Substitutions in a minibinder modelled against SufB

A methionine at the very start of the target chain marked one side of the site, beside an exposed β-strand. The target was the iron-sulfur cluster assembly protein SufB, possibly a single domain of it, and the binder was a 94-residue miniprotein. No candidate was made or assayed, and all structures and outcomes were computed.

Target sequence: MRVKLDDYAVTELVSKVKAVKDDSVEVGEIAYLNGNHSRANLKTTVMAFDNARANVINEAYSLGDYAKGHVECHEIVKGNADVQTVPLLRVKNDKAELTHEASIGRINEAQLMQLMAKGLSEEEAAELIIKGLLRE

Starting binder sequence: SELEREQTFAQYVTPADADRIRDILRRHPDAAAVVAALRAAGFDLIADQLEDAARAGLEIVEQEPRPAPDDPRPGPGDLVIIIFKFRNRRPPSD

Here is the predicted structure of the unmutated complex.
């Protein structure tokens, strides 16, 4: 997915992928904050379980004056699955900013089940575990 | 395969532009015609996302305007968020 933002454009993109069994998936997002005062919030969550393979490529370029981007990526691995990620993040203007939050981790069924028993969705539980709130 | 994909794309627009976009979606029954009409009206960003979703085999499951969150950017007037949610349809389990 590719987005090119003009002046004052504001975009939010949330991508969620769950790959299981022998699924193979590529997830790619490219954001160009070309416009002055442009804003983008990009969140990608990939859960890869069983024997799944995922390749995640995220690019963001904060270019316009007062452009502000936030890129958040969470990759959750369980079982024999594998996820590869390639972030390309650039700020090319003194008045622009780009923030990035990323987490990738391996989880197991017991961790996931304990949090889901407390009322969390599978996605919520997985993200909490890999963000390290339970790891100390 | 049991790949599950969900994508949410939200664009901040004026209420007038939201009405124009909704009218285009209503008038045109197929994805190619919708994309072409959105481009002709100057909504290239939205047209690109709909085209990309269609190429990925995703269905539109939601396309509703919603109130903009607090302080999305400086400027006069009210903005709304037009939201597209895309999902592949999971096949029935065996």
């Amino acid at each position: 997915m590719r987005v090119k933002l003009d002046d004052y454009a504001v975009t939010e993109l949330v991508s969620k992928v769950k790959a299981v069994k022998d699924d193979s998936v590529e997830v790619g997002e490219i954001a160009y904050l070309n416009g002055n005062h442009s804003r983008a919030n990009l969140k990608t969550t990939v859960m890869a379980f069983d024997n799944a393979r995922a390749n995640v490529i995220n690019e963001a370029y904060s270019l316009g004056d007062y452009a502000k981007g936030h890129v958040e990526c969470h990759e959750i691995v369980k079982g024999n699955a594998d996820v590869q990620t390639v972030p390309l993040l650039r700020v090319k203007n003194d008045k622009a900013e780009l923030t990035h939050e990323a987490s990738i981790g391996r989880i197991n069924e017991a961790q996931l089940m304990q949090l889901m028993a407390k009322g969390l969705s599978e996605e919520e539980a997985a993200e909490l575990i890999i963000k390290g709130l339970l790891r100390e | 395969s049991e790949l599950e994909r969900e994508q949410t794309f939200a664009q901040y627009v004026t209420p007038a532009d939201a009405d124009r976009i909704r009218d285009i979606l209503r008038r045109h029954p197929d994805a190619a015609a919708v994309v072409a009409a959105l481009r002709a009206a100057g909504f290239d960003l939205i047209a690109d996302q709909l085209e990309d979703a269609a190429r990925a085999g995703l269905e539109i499951v939601e396309q509703e305007p919603r109130p903009a969150p607090d302080d999305p950017r400086p400027g006069p007037g009210d903005l709304v968020i037009i939201i597209f949610k895309f999902r592949n349809r999971r096949p029935p389990s065996d």

In the starting model, binder residues 4, 6, 8, 10 and 12 formed backbone hydrogen bonds with target Lys18, Lys16, Val14, Glu12 and Val10, respectively, making an antiparallel strand pair. The binder's third helix lay against target Met1 to Val3. Each candidate was built on, and compared with, the best design so far, called the incumbent.

(1) Given p.Glu6Trp, the model expected greatly diminished binding. Glu6, in the binder's pairing strand, had made a backbone hydrogen bond and a salt bridge with target Lys16. The variant could not be placed reliably on the target, so its contacts were unknown. Loss of the charge, the bulk of the indole ring, or both may have been responsible.

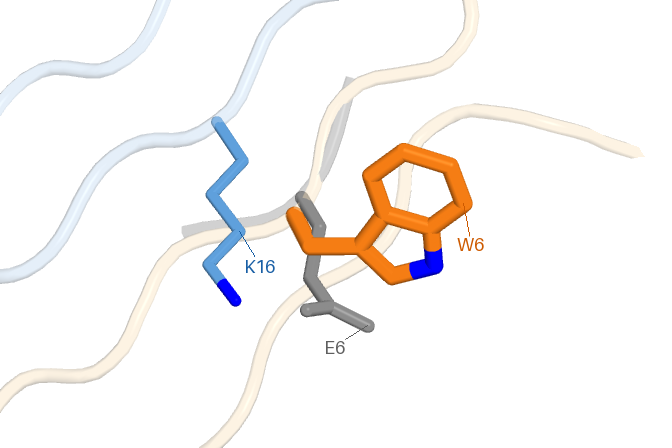
Close-up of p.Glu6Trp beside target Lys16, with the old side chain in gray, the new one in orange and target residues in blue. Throughout, dashed lines are the polar contacts of just the one model drawn; the discussion ignores those that don't recur across predictions.

(2) Following p.Glu4Lys, the target was predicted to be bound worse than by the incumbent. This strand position kept its backbone bond to target Lys18 but no longer lay against that residue. Binder Glu2 also lost its salt bridge to target Lys21, and binder Leu3 its backbone bond to target Asp23. Repulsion between the new lysine and Lys18 plausibly loosened this end of the binder.

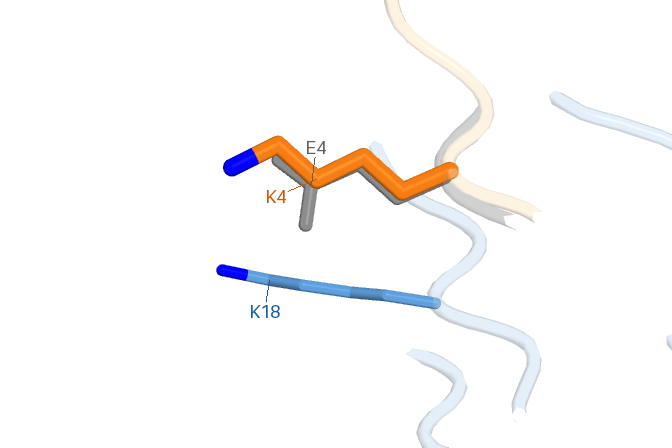
The p.Glu4Lys substitution, shown with target Lys18.

(3) With p.Gln11Ile, the candidate likely ranked alongside the incumbent as a binder. Gln11, in the pairing strand, had hydrogen-bonded to target Thr11 and the backbone of target Val10, whereas isoleucine only grazed them. Those bonds therefore seemed dispensable, although isoleucine's preference for strands may have offset their loss. Gln11 was retained.

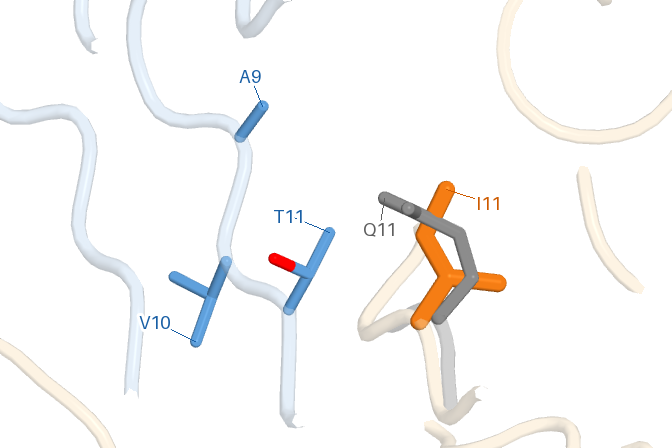
Binder p.Gln11Ile near target Ala9, Val10 and Thr11.

(4) Under p.Tyr12Met, the computed affinity moved downward. Methionine preserved the backbone bond and packing with target Val10 at the end of the paired stretch, but lost tyrosine's packing and hydrogen bond with target Glu12. Binder Gln11 also let go of the Val10 backbone. A flexible chain with no hydroxyl apparently could not replace a ring that reached both target residues.

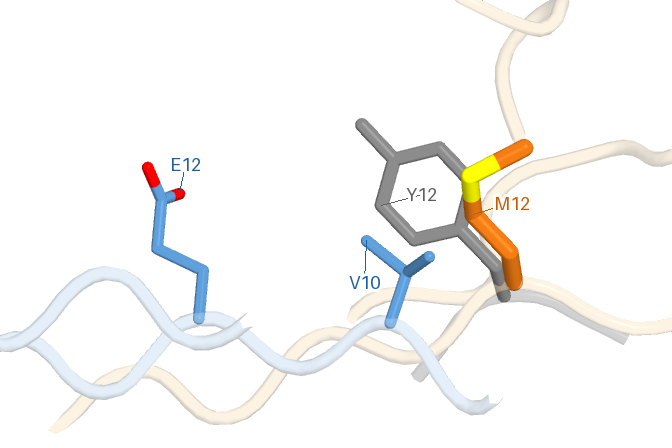
Close-up of p.Tyr12Met with target Val10 and Glu12.

(5) For p.Arg5Ile, the predicted consequence for complex formation was a gain. Both side chains rested on target Val17, and binder Gln49 lost its contact with target Met1, so no added contact explained the result. A β-branched hydrocarbon may have suited both the strand and its nonpolar partner better than a long, charged side chain. This candidate became the incumbent.

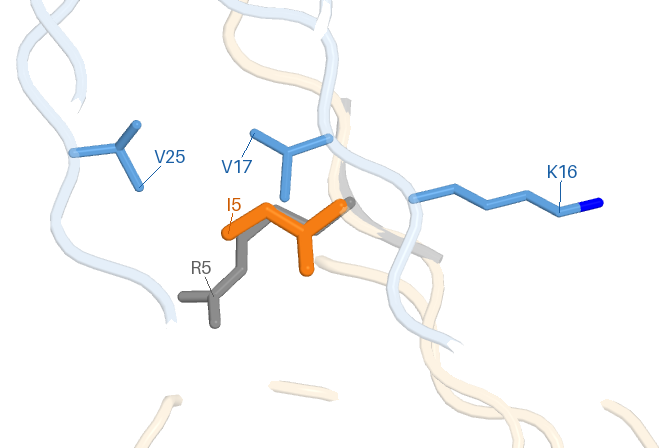
The p.Arg5Ile substitution beside target Lys16, Val17 and Val25.

(6) In the p.Gln7Lys variant, modelled recognition of the target improved over the incumbent. Lysine kept this strand position's packing on target Met1 and Ser15, while exchanging a hydrogen bond to Ser15 for a salt bridge with target Glu29. Binder Asp52 gained a bond to the backbone of target Arg2, and binder Phe86 met target Met1. Lysine probably fitted because its hydrocarbon stem could cover the methionine while its tip reached the acid. The substitution was carried forward.

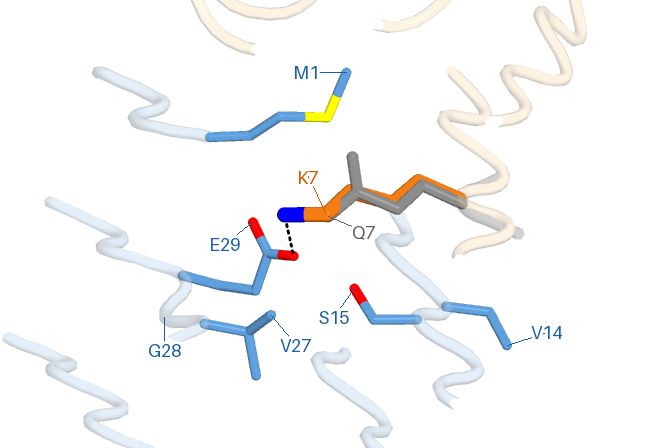
Binder p.Gln7Lys among target residues including Met1, Ser15 and Glu29.

(7) Given p.Leu3Phe and p.Lys7His together, the model expected sharply diminished binding. Leu3, in the binder's opening loop, had nestled against target Ala19 and Val25, and Lys7 had paired with target Glu29. No dependable arrangement of the complex emerged. Phenylalanine may have crowded its site, and the shorter, mostly neutral histidine was unlikely to sustain the salt bridge, but neither effect was isolated.

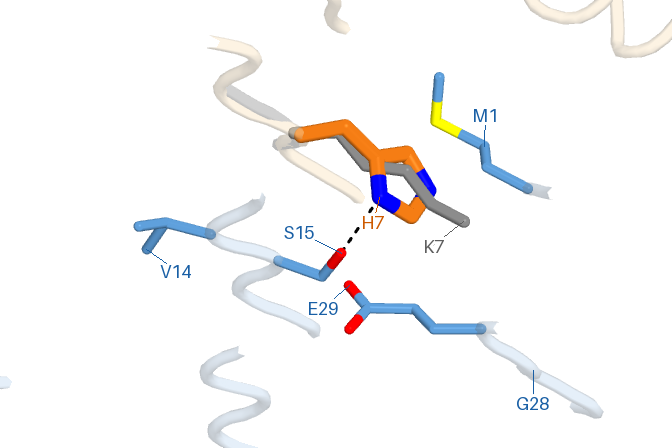
Close-up of p.Lys7His with target residues including Met1, Ser15 and Glu29.

(8) Following p.Gln11Leu and p.Pro76Ala, the target was predicted to be bound about as well as by the incumbent. Leucine gave up glutamine's hydrogen bonds to target Val10 and Thr11, and the alanine, in a binder loop, lost proline's contact with target Tyr8. Binder Ala10 gained a backbone bond to target Thr11, while binder Phe9 and Tyr12 lost some packing. Position 11 again appeared to tolerate an aliphatic residue. Neither substitution was kept.

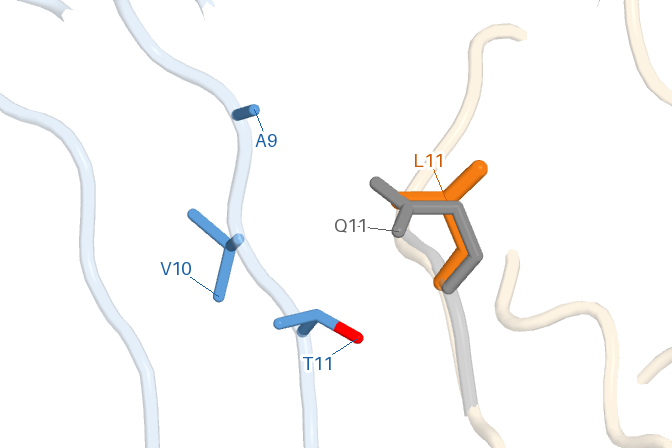
The p.Gln11Leu substitution near target Ala9, Val10 and Thr11.

(9) With p.Gln49Val, the candidate likely ranked above the incumbent as a binder. Gln49, in the third helix, had touched target Met1 and hydrogen-bonded to the backbone of target Arg2. Valine kept only the Met1 contact, which suggested that a compact nonpolar neighbor for the methionine was worth more than the polar bond. This candidate became the incumbent.

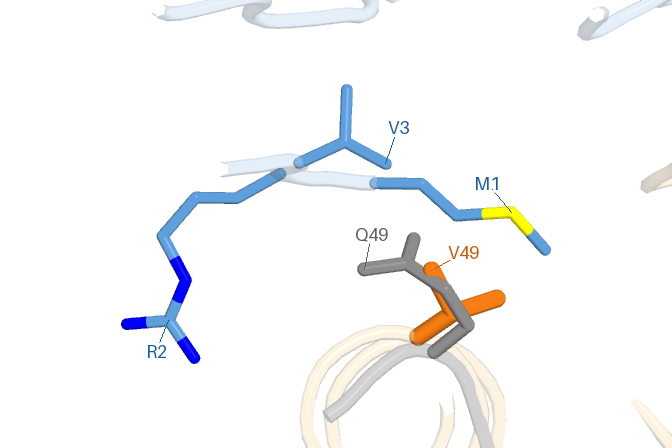
Binder p.Gln49Val beside target Met1, Arg2 and Val3.

(10) Under p.Gln11Arg, the predicted affinity fell. Arginine lost the hydrogen bonds to target Val10 and Thr11 and made only glancing contact there. Binder Phe9 slipped off target Thr11, and binder Leu45 off target Val3. Because isoleucine and leucine had shed the same bonds without evident cost, the likelier cause was a long, charged side chain left without a partner.

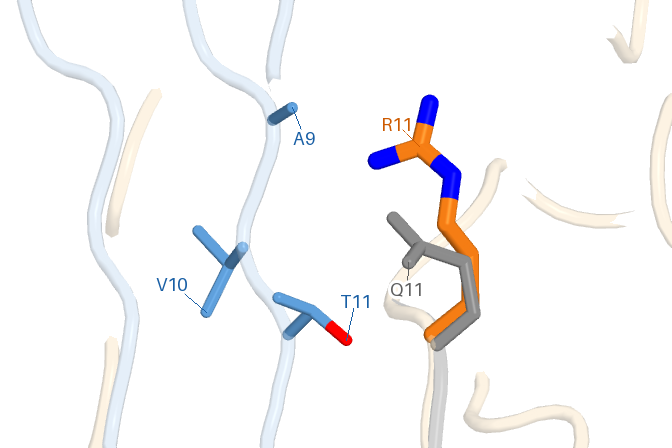
Close-up of p.Gln11Arg with target Ala9, Val10 and Thr11.

(11) For p.Glu4Met, the computed consequence for complex formation was no clear difference. Methionine kept the backbone bond to target Lys18 and added packing against it. Taken with candidate 2, this suggested that position 4 did not need an acid but was poorly served by a positive charge. The incumbent stood.

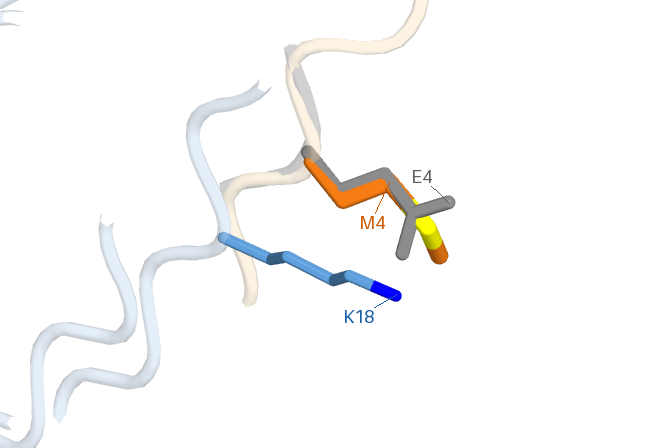
The p.Glu4Met substitution beside target Lys18.

(12) In the p.Asp52Gln variant, predicted recognition of the target roughly equalled that of the incumbent. Glutamine, in the third helix, kept the hydrogen bond to the backbone of target Arg2, but packed against that residue in place of forming a salt bridge. Both this position and binder Phe86 lost contact with target Met1. The charge thus seemed optional, at least while the backbone bond survived. Asp52 was retained.

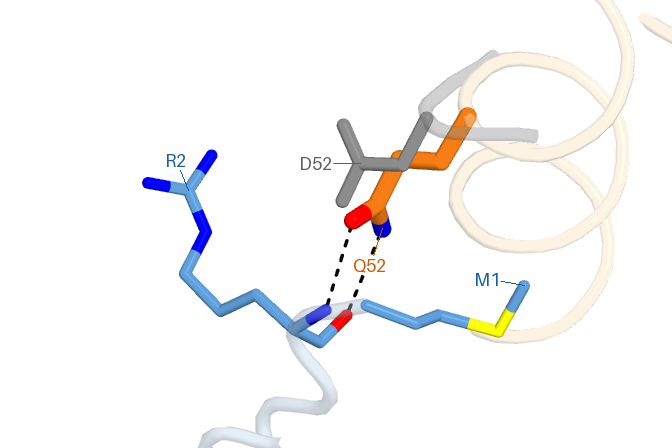
Binder p.Asp52Gln with target Met1 and Arg2.

(13) Given p.Phe9Glu, the model expected greatly diminished binding. Phe9, in the pairing strand, had lain against target Thr11. Glutamate hydrogen-bonded to Thr11 and touched target Leu13, while binder Gln11 lost its bonds to target Val10 and Thr11. Replacing a broad nonpolar ring with a carboxylate beside the leucine probably carried a desolvation cost that the new bond could not repay.

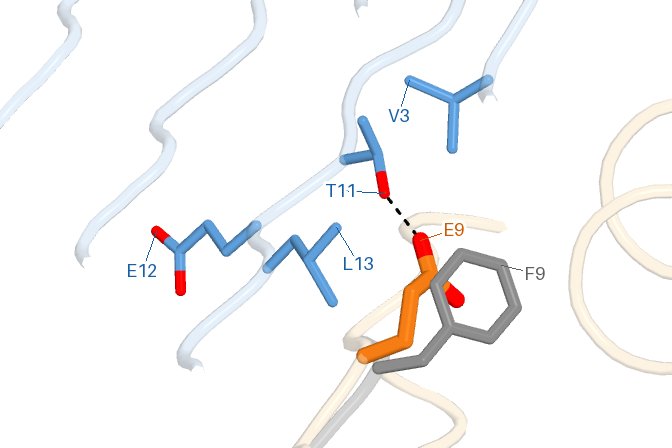
Close-up of p.Phe9Glu with target Val3, Thr11, Glu12 and Leu13.

(14) Following p.Glu2Ser, the target was predicted to be bound about as well as by the incumbent. This position in the opening loop traded its packing and salt bridge with target Lys21 for a hydrogen bond to target Asp23. A salt bridge at a flexible chain end may have contributed little. Serine was not adopted.

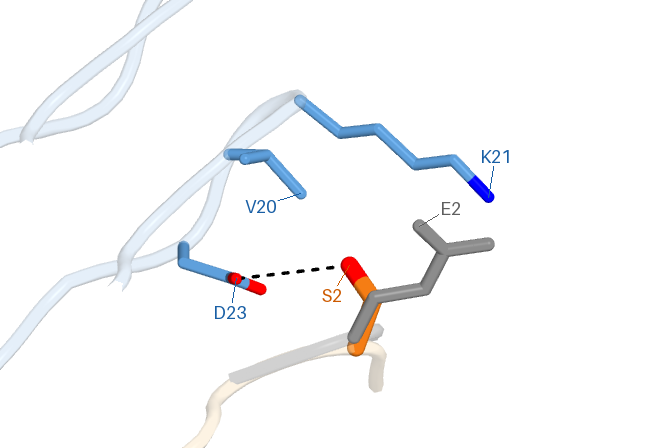
The p.Glu2Ser substitution near target Val20, Lys21 and Asp23.

(15) With p.Glu4Met and p.Pro65Ser together, the candidate likely ranked above the incumbent as a binder. Met4 kept the backbone bond to target Lys18, and position 65, in the binder's second strand, had no lasting contact with the target before or after. The contacts did not explain the gain. Since p.Glu4Met alone had made little difference, the result pointed to Ser65, by itself or in combination with Met4. Removing proline restores a backbone NH, which may have steadied the binder's own sheet. Both substitutions were carried forward.

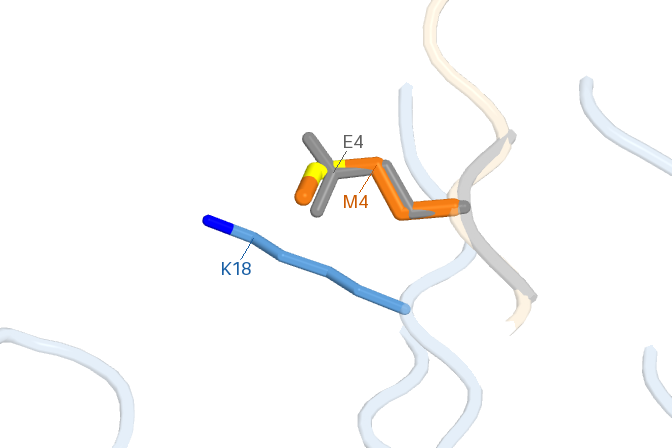
Binder p.Glu4Met shown with target Lys18.

(16) Under p.Glu2Asp, the modelled affinity hardly moved. The shorter acid preserved the salt bridge to target Lys21 and also touched target Val20. Elsewhere, binder Pro72 and Pro74 met target Val10 and Tyr8, respectively, while binder Phe9 lost contact with target Leu13. Side-chain length seemed unimportant here, and Glu2 stayed.

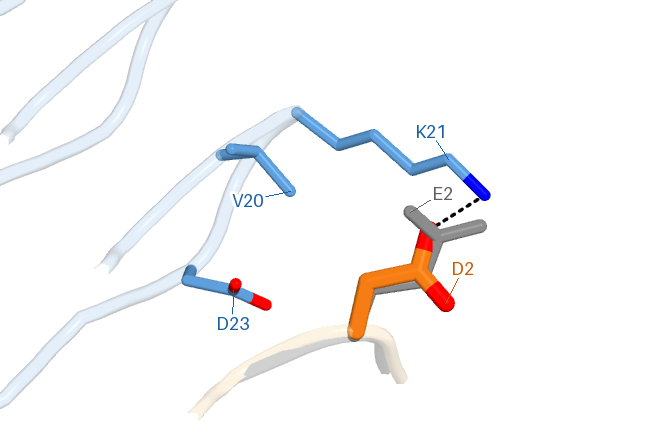
Close-up of p.Glu2Asp with target Val20, Lys21 and Asp23.

(17) For p.Arg73Leu, the predicted consequence for complex formation was essentially no difference. Arg73, in a binder loop, had only brushed target Tyr8, Val10 and His37, whereas leucine lay against target Arg39. Exchanging one peripheral contact for another apparently mattered little, and the incumbent stood.

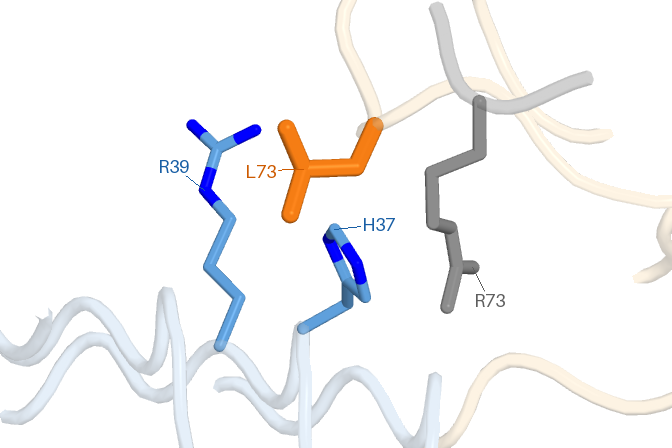
The p.Arg73Leu substitution near target His37 and Arg39, with the old binder superposed on the new pose.

(18) In the p.Glu2Leu variant, computed recognition of the target was about equal to that of the incumbent. Leucine abandoned the salt bridge to target Lys21 and rested on target Val20. As with serine, the loop appeared to manage without a charge at this position. Leucine was not kept.

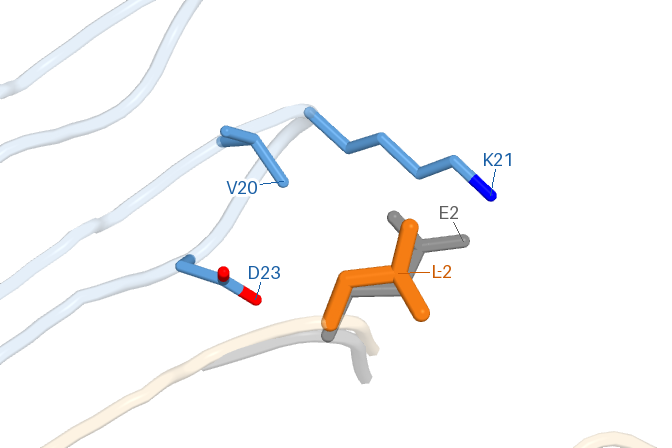
Binder p.Glu2Leu beside target Val20, Lys21 and Asp23.

(19) Given p.Glu2Tyr, the model expected largely unaltered binding. The salt bridge gave way to packing on target Val20 and Lys21 and a backbone hydrogen bond to target Asp23. Acidic, small polar, aliphatic and aromatic residues had thus all fared alike, suggesting that position 2 contributed little specificity. Glu2 was retained.

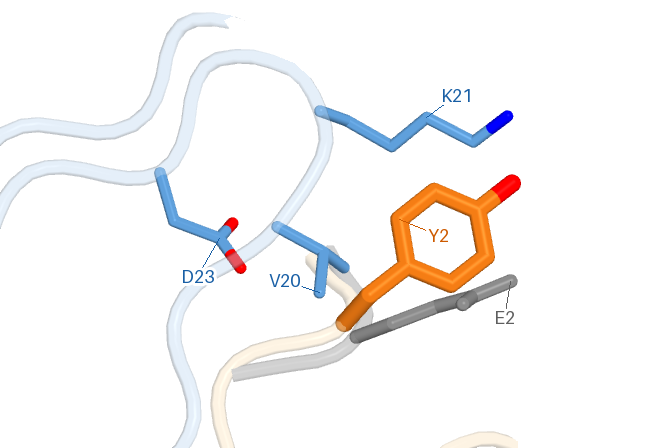
Close-up of p.Glu2Tyr with target Val20, Lys21 and Asp23.

The best design overall was candidate 15, which carried p.Glu4Met, p.Arg5Ile, p.Gln7Lys, p.Gln49Val and p.Pro65Ser. It was predicted to bind far better than the starting design, and its interface was modelled with confidence.

Final binder sequence: SELMIEKTFAQYVTPADADRIRDILRRHPDAAAVVAALRAAGFDLIADVLEDAARAGLEIVEQESRPAPDDPRPGPGDLVIIIFKFRNRRPPSD

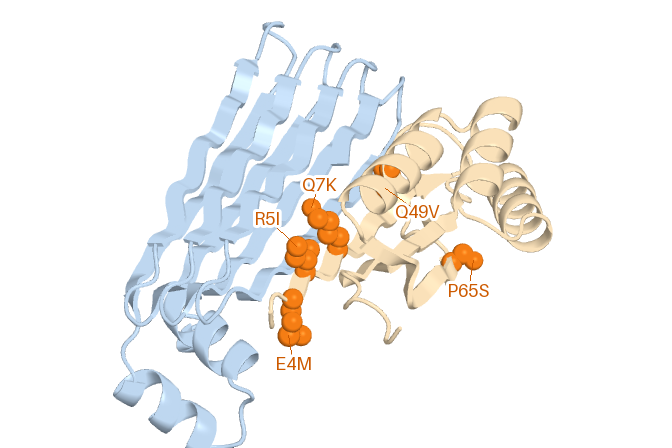
The whole final complex, with the target in pale blue, the binder in pale orange and the side chains that differ from the start as orange spheres.

The predictions favored a binder that paired its backbone with the target strand from Val10 to Lys18 and covered the adjoining nonpolar surface. On the binder, this meant isoleucine at position 5 against target Val17, an aromatic ring at 9 over target Thr11 and Leu13, and tyrosine at 12 beside target Val10. Target Met1 was best flanked by a compact nonpolar residue at 49 and a lysine at 7 that also reached target Glu29. Leu3, against target Ala19 and Val25, and Glu6, opposite target Lys16, were best left in place, although the evidence for Leu3 came only from a double substitution. Away from the interface, serine was preferred to proline at 65, at least alongside Met4.

Binder positions 2, 52 and 73 tolerated the substitutions tried, and position 11 accepted aliphatic residues. The predictions disfavored positive charge at 4 or 11, tryptophan at 6, an acid at 9, methionine at 12, and the combination of phenylalanine at 3 with histidine at 7.